The target is a DUF2096 domain-containing protein from Thermoprotei, and the sequence may represent just one domain. The binding site spans strands and loops, pairing a largely basic surface with a hydrophobic C-terminal tail.

Target: MNTVKILIDLAKSPRITITNENAIELLECIIEKHGMTRDLEEALRIVNNFDEYYRILRKKFEDYISPPKNQRDVIEGRVIVHKLKLFTENNEKKIEIVFDRRVDLELLKTCLEEIGYEEIVVEKQLF

Starting 86-residue minibinder: HLSPEERIEAGLFKWNALAKKYGLDLLYSQLSKLIENDPGEALDKYARIMEFIEDEGVDAFVAQFEDYFNPEQQERVKAAVEELLQ

A model of the two together, with the target as the first chain:
Amino acid sequence: MNTVKILIDLAKSPRITITNENAIELLECIIEKHGMTRDLEEALRIVNNFDEYYRILRKKFEDYISPPKNQRDVIEGRVIVHKLKLFTENNEKKIEIVFDRRVDLELLKTCLEEIGYEEIVVEKQLF
Amino acid sequence: HLSPEERIEAGLFKWNALAKKYGLDLLYSQLSKLIENDPGEALDKYARIMEFIEDEGVDAFVAQFEDYFNPEQQERVKAAVEELLQ
Repeated sequence: MNTVKILIDLAKSPRITITNENAIELLECIIEKHGMTRDLEEALRIVNNFDEYYRILRKKFEDYISPPKNQRDVIEGRVIVHKLKLFTENNEKKIEIVFDRRVDLELLKTCLEEIGYEEIVVEKQLF
Repeated sequence: HLSPEERIEAGLFKWNALAKKYGLDLLYSQLSKLIENDPGEALDKYARIMEFIEDEGVDAFVAQFEDYFNPEQQERVKAAVEELLQ
């Protein structure tokens, strides 16, 4: 069964950890339904160029990239991606996507289902 | 004069100290562990929490603790946040 977990922190930001390939598909689905934003454009560039950005982050001793955001999108609540974490696990490229707290959770669920996840579990975390 | 980064860092440590002061042991232990293991994430979470409070208010933030803290503990969270914002 293909399951994904959405973790929601105290700031109400949803967080998902998936493979680099699924992250590309997820972001493309979100762009199709939500429309392009500056954060989505940069997030998609990052996941399409995983090795380049992974090396940059390792050189800086940083785990996360915060894509640039359009100020109008911030004010109007259209920002989707807050930040991305790039890592490898068991020789697999993984992305942790931290979404803006105002993202429509149903948009995320719809796109996760469309790219092949059969079960979506939402869980709250203290951190 | 503190830089923006230094002000956020000072606020994070004040928040952690207030968690201890008000006996919010679960919050204090989890936040202390995050600060030690991933300080950049701790700073980011603190900044996002402050943005949430600015936008939605203290009561909305305190309500996020309903799964973790009983009503008395939630009142202590409220007191800690109000002192943080002074």

All structures here are modelled, and the binding effects estimated from them have not been tested experimentally.

At the start, binder helix 2 rests against the target's tail, Leu126 and Phe127. Helix 3 forms salt bridges with target Asp9, Arg15, Lys83 and Arg101, while helix 4 meets target Leu10, Lys12 and Lys124 through Leu126. Every mutation is made in the binder, on the current lead.

The predicted outcome of isoleucine 49 to arginine is a large loss of binding. Ile49, on helix 3, only grazes target Leu10 and Ala11, and the variant cannot be placed reliably on the target. A long, charged side chain probably fits poorly beside these nonpolar residues.

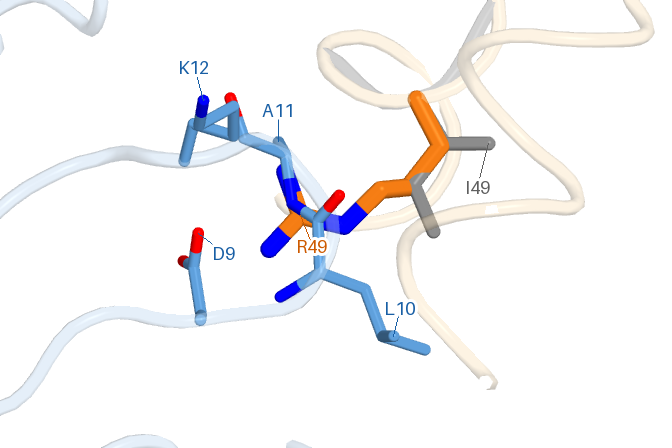
Isoleucine 49 to arginine, laid onto the earlier pose, with the old side chain gray, the new one orange, and target Asp9, Leu10, Ala11 and Lys12 blue. Here and below, any dashes link polar atoms that lie close in one sampled model; the text goes by what most predictions agree on, which may be fewer bonds.

If glutamate 56 to tyrosine is engineered into the binder, the target is expected to find it a looser partner. Glu56, on helix 3, forms a salt bridge with target Arg101 that a neutral ring cannot reproduce. That is the likely cost, although the variant's binding mode is uncertain.

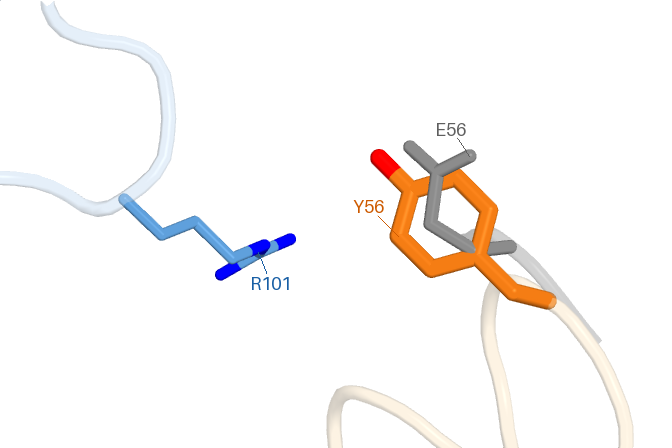
Glutamate 56 to tyrosine, beside target Arg101.

Once arginine 48 is mutated to glutamate, the modelled interaction stays about as strong, and the current lead is kept. Arg48, on helix 3, pairs with target Asp9, hydrogen-bonds to Ser13 and touches Ala11 and His82, but lies near the positive Arg15. Glu48 instead pairs with target Arg15 and Lys83 while facing the negative Asp9. In this mixed patch, gains and losses seem to cancel.

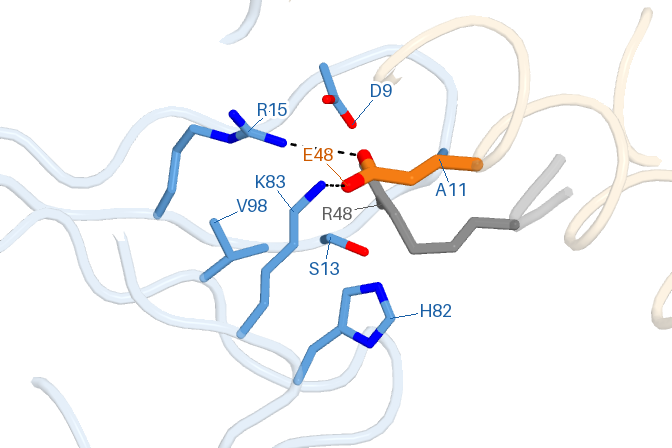
Arginine 48 to glutamate, among target Asp9, Ser13, Arg15, His82 and Lys83.

With glutamate 41 to arginine and tyrosine 68 to glutamate, computed binding comes out weaker than for the current lead. Glu41, on helix 3, pairs with target Arg15 and Lys83, while Tyr68, on helix 4, lies against target Gln125 and Leu126. No dependable pose emerges, and charge repulsion, the missing ring or both could be responsible.

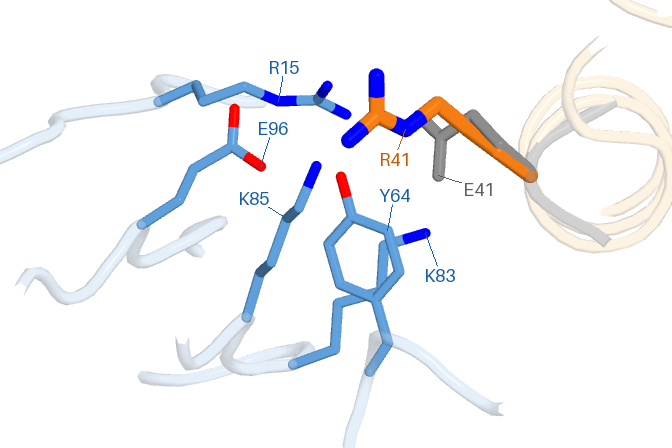
Glutamate 41 to arginine, laid onto the earlier pose near target Arg15, Tyr64 and Lys83.

If tyrosine 68 to phenylalanine goes ahead, the current lead is predicted to be outperformed, so this mutation is carried forward. The hydrogen bonds to the target backbone at Lys124, Gln125 and Leu126 disappear, and the ring now nestles against these residues. Binder Gln30 loses touch with target Leu126. Nonpolar packing appears to matter more here than the hydroxyl.

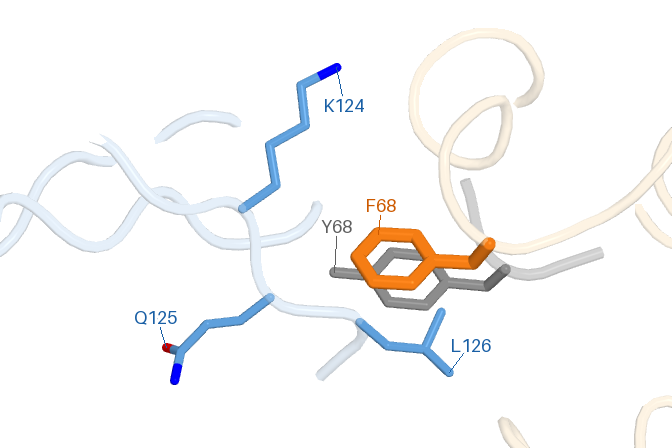
Tyrosine 68 to phenylalanine, beside target Lys124, Gln125 and Leu126.

Following glutamate 41 to isoleucine, the modelled complex is far less stable. Ile41 touches target Tyr64 but gives up the salt bridges to Arg15 and Lys83. Binder Asp44 picks up target Arg15 but loses its hydrogen bond to His82, and binder Lys45 and Arg48 both lose their bridges to target Asp9. Glu41 seems to hold a wider charge network in place.

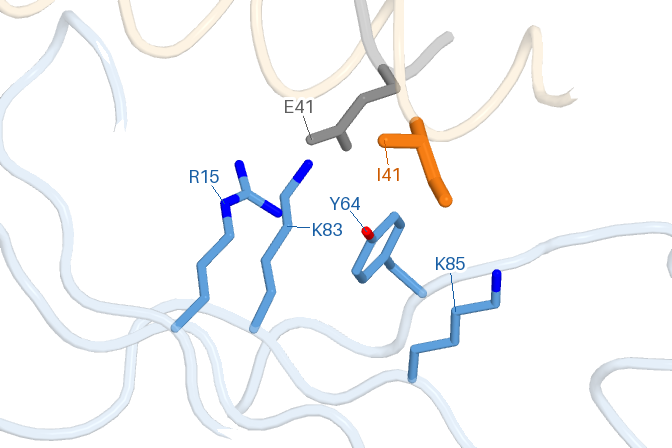
Glutamate 41 to isoleucine, near target Arg15, Tyr64, Lys83 and Lys85.

The predicted outcome of tryptophan 15 to phenylalanine is a gain in binding, and the variant becomes the current lead. Neither ring, on helix 1, makes lasting contact with the target. Binder Gln30 regains target Leu126, while binder Glu66 loses its salt bridge to target Lys124. The contacts do not clearly explain the gain, which may reflect packing within the binder.

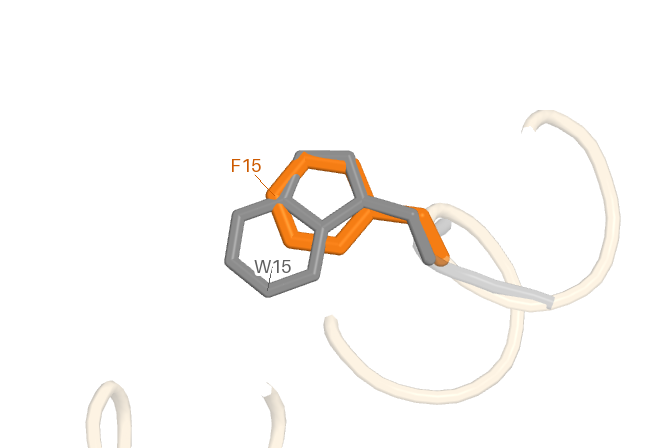
Tryptophan 15 to phenylalanine, with no target residue close enough to draw.

If glycine 40 to lysine and glutamine 74 to methionine are introduced together, the target is expected to find the binder a tighter partner, and both are kept. Unlike the glycine, Lys40 on helix 3 just reaches target Glu62. Position 74, on helix 5, has no steady target contact before or after. Charge attraction or better helix stability may help, but neither mutation can be credited separately.

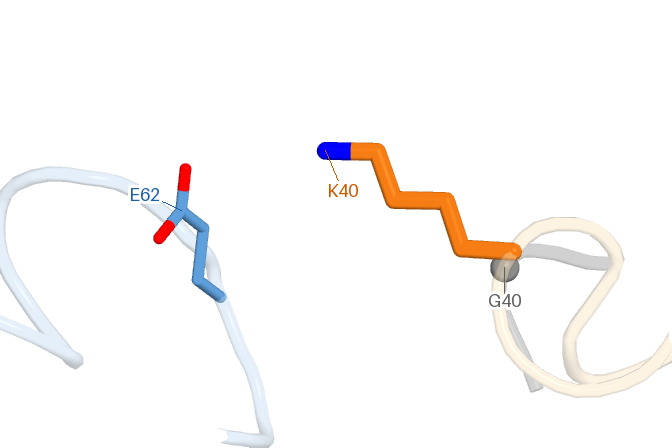
Glycine 40 to lysine, near target Glu62.

Once arginine 48 is mutated to histidine, the modelled interaction is undermined. His48 still touches and hydrogen-bonds to target His82, but loses the links to Asp9 and Ser13. Unlike the earlier glutamate, it forms no replacement salt bridge, suggesting that this position benefits from a charge of either sign.

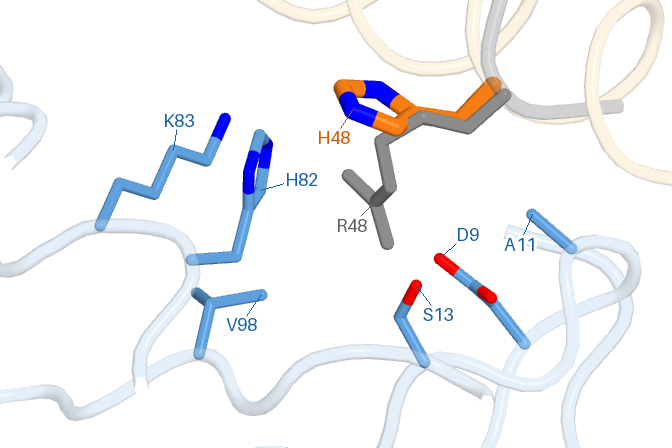
Arginine 48 to histidine, among target Asp9, Ser13, His82 and Lys83.

With lysine 45 to glutamate, computed binding comes out weaker than for the current lead. Lys45, on helix 3, pairs with target Asp9 and hydrogen-bonds to the backbone of Phe127. Glu45 loses both links and puts a negative charge beside target Asp9. Its new bridge to target Arg15 apparently cannot compensate.

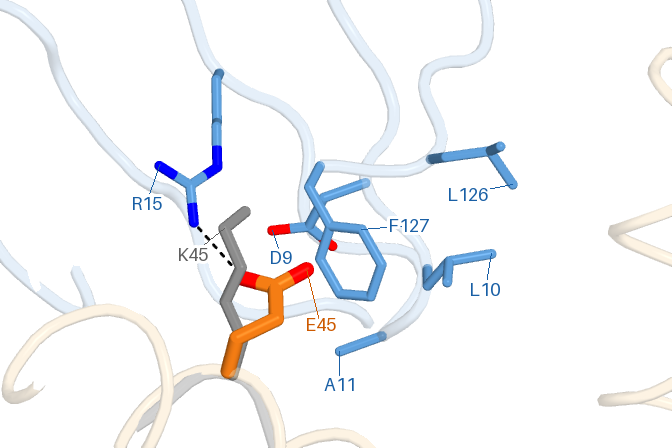
Lysine 45 to glutamate, near target Asp9, Arg15 and Phe127.

If lysine 45 to arginine goes ahead, the current lead is predicted to remain the better binder. Arg45 still rests on target Phe127, yet it also loses the Asp9 bridge and the backbone hydrogen bond, and stays near target Arg15. Lysine's particular reach and shape seem to matter as well as its charge.

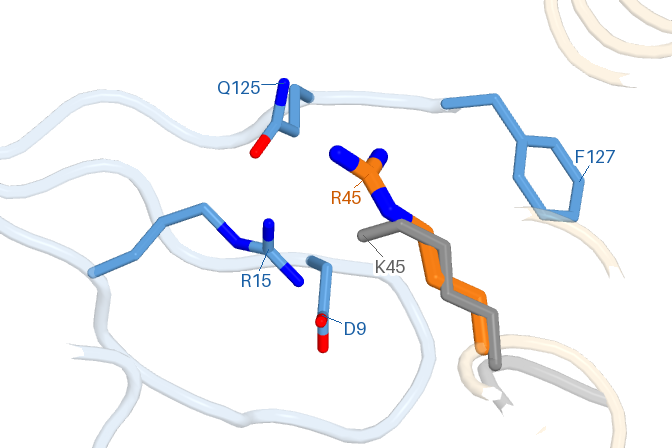
Lysine 45 to arginine, near target Asp9, Arg15, Gln125 and Phe127.

Following aspartate 67 to tryptophan and phenylalanine 68 to asparagine, the modelled complex is less stable. On helix 4, position 67 trades its salt bridge with target Lys124 for packing along Lys124 through Leu126, while Asn68 lets go of that stretch. Moving the aromatic ring along by one residue seems a poor substitute, though the two effects are not separated.

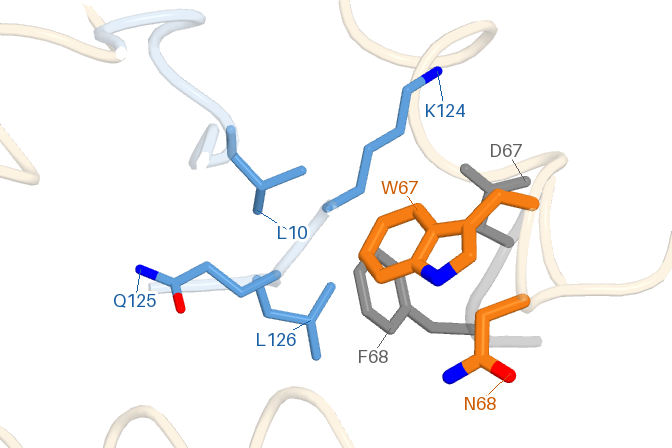
Aspartate 67 to tryptophan and phenylalanine 68 to asparagine, with target Leu10, Lys124, Gln125 and Leu126.

The predicted outcome of leucine 31 to isoleucine is a loss of binding. Either residue touches target Phe127, but its helix 2 neighbours Leu27 and Gln30 stop packing there. Leu27 shifts to target Leu126, and Gln30 hydrogen-bonds to the Phe127 backbone. Branching closer to the main chain may distort the fit around the target's ring.

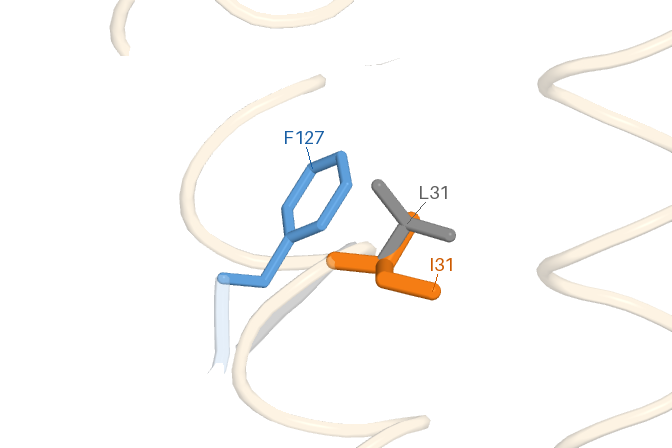
Leucine 31 to isoleucine, beside target Phe127.

If glutamine 30 to glycine and phenylalanine 68 to leucine are built in, the target is expected to find the binder a much looser partner. Gln30 lies against target Leu126 and Phe127, whereas Gly30 only brushes Phe127. Leu68 retains only target Leu126, which binder Phe65 no longer touches. Thinner packing around the tail is the likely cause, with each mutation's share unknown.

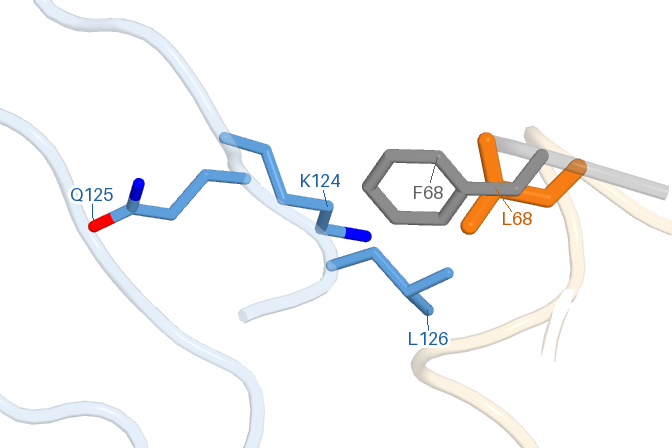
Phenylalanine 68 to leucine, beside target Lys124, Gln125 and Leu126.

Once phenylalanine 65 is mutated to valine, the modelled interaction is severely undermined. Phe65, on helix 4, spans target Leu10 and Leu126, but Val65 reaches only Leu10. Binder Gln64 changes hydrogen-bond partners, and binder Lys45 loses its bond to the target's Phe127 backbone. The large ring probably ties these two parts of the site together.

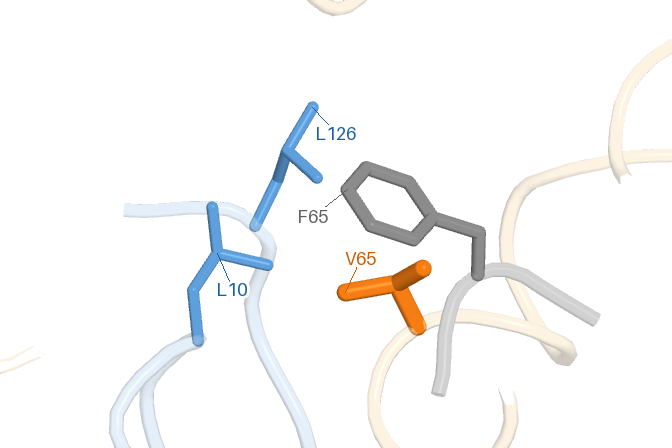
Phenylalanine 65 to valine, with target Leu10 and Leu126.

With aspartate 44 to glutamine and phenylalanine 68 to leucine, computed binding comes out far weaker than for the current lead. Asp44, on helix 3, hydrogen-bonds to target His82 and forms a salt bridge with Lys83 that neutral glutamine cannot make. The variant has no trustworthy pose. Both variants containing Leu68 fare very poorly, but that mutation is never tested alone.

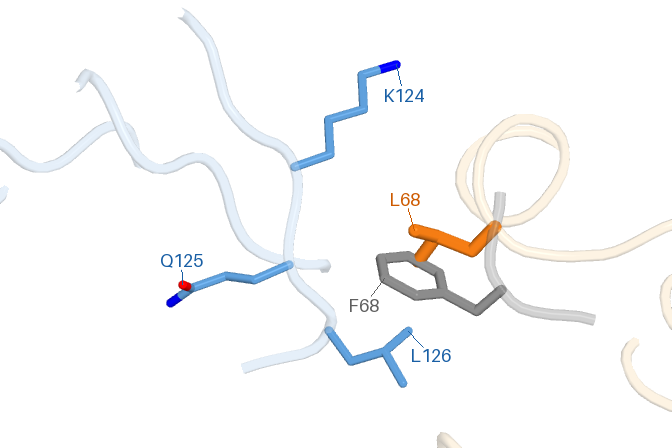
Phenylalanine 68 to leucine in this variant, near target Lys124, Gln125 and Leu126.

The best design overall carries tryptophan 15 to phenylalanine, glycine 40 to lysine, tyrosine 68 to phenylalanine and glutamine 74 to methionine. It is predicted to bind far better than the start, with a confidently modelled interface.

Final sequence: HLSPEERIEAGLFKFNALAKKYGLDLLYSQLSKLIENDPKEALDKYARIMEFIEDEGVDAFVAQFEDFFNPEQMERVKAAVEELLQ

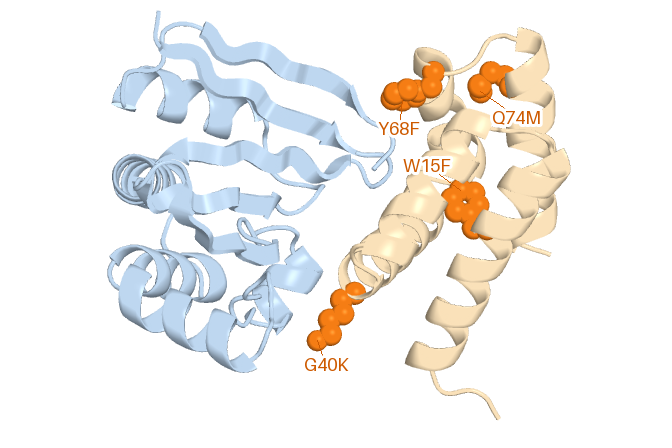
The final complex, with the target pale blue, the binder pale orange and the side chains that differ from the start as orange spheres.

The predictions favor a binder that fits closely around the target's hydrophobic tail. Binder Leu27, Gln30 and Leu31 surround target Phe127, binder Phe65 spans target Leu10 and Leu126, and phenylalanine suits position 68 better than tyrosine. Outside the main interface, they favor Phe15, and Lys40 with Met74 as a pair.

Along helix 3, they favor well-placed charges: acids at 41 and 44 facing the target's Arg15 and Lys83 patch, lysine at 45 for target Asp9, arginine or glutamate at 48, and glutamate at 56 for target Arg101. They argue against removing these charges, putting arginine at 49, or shrinking the side chains around the tail. Even conservative swaps, to isoleucine at 31 or arginine at 45, reduce predicted binding.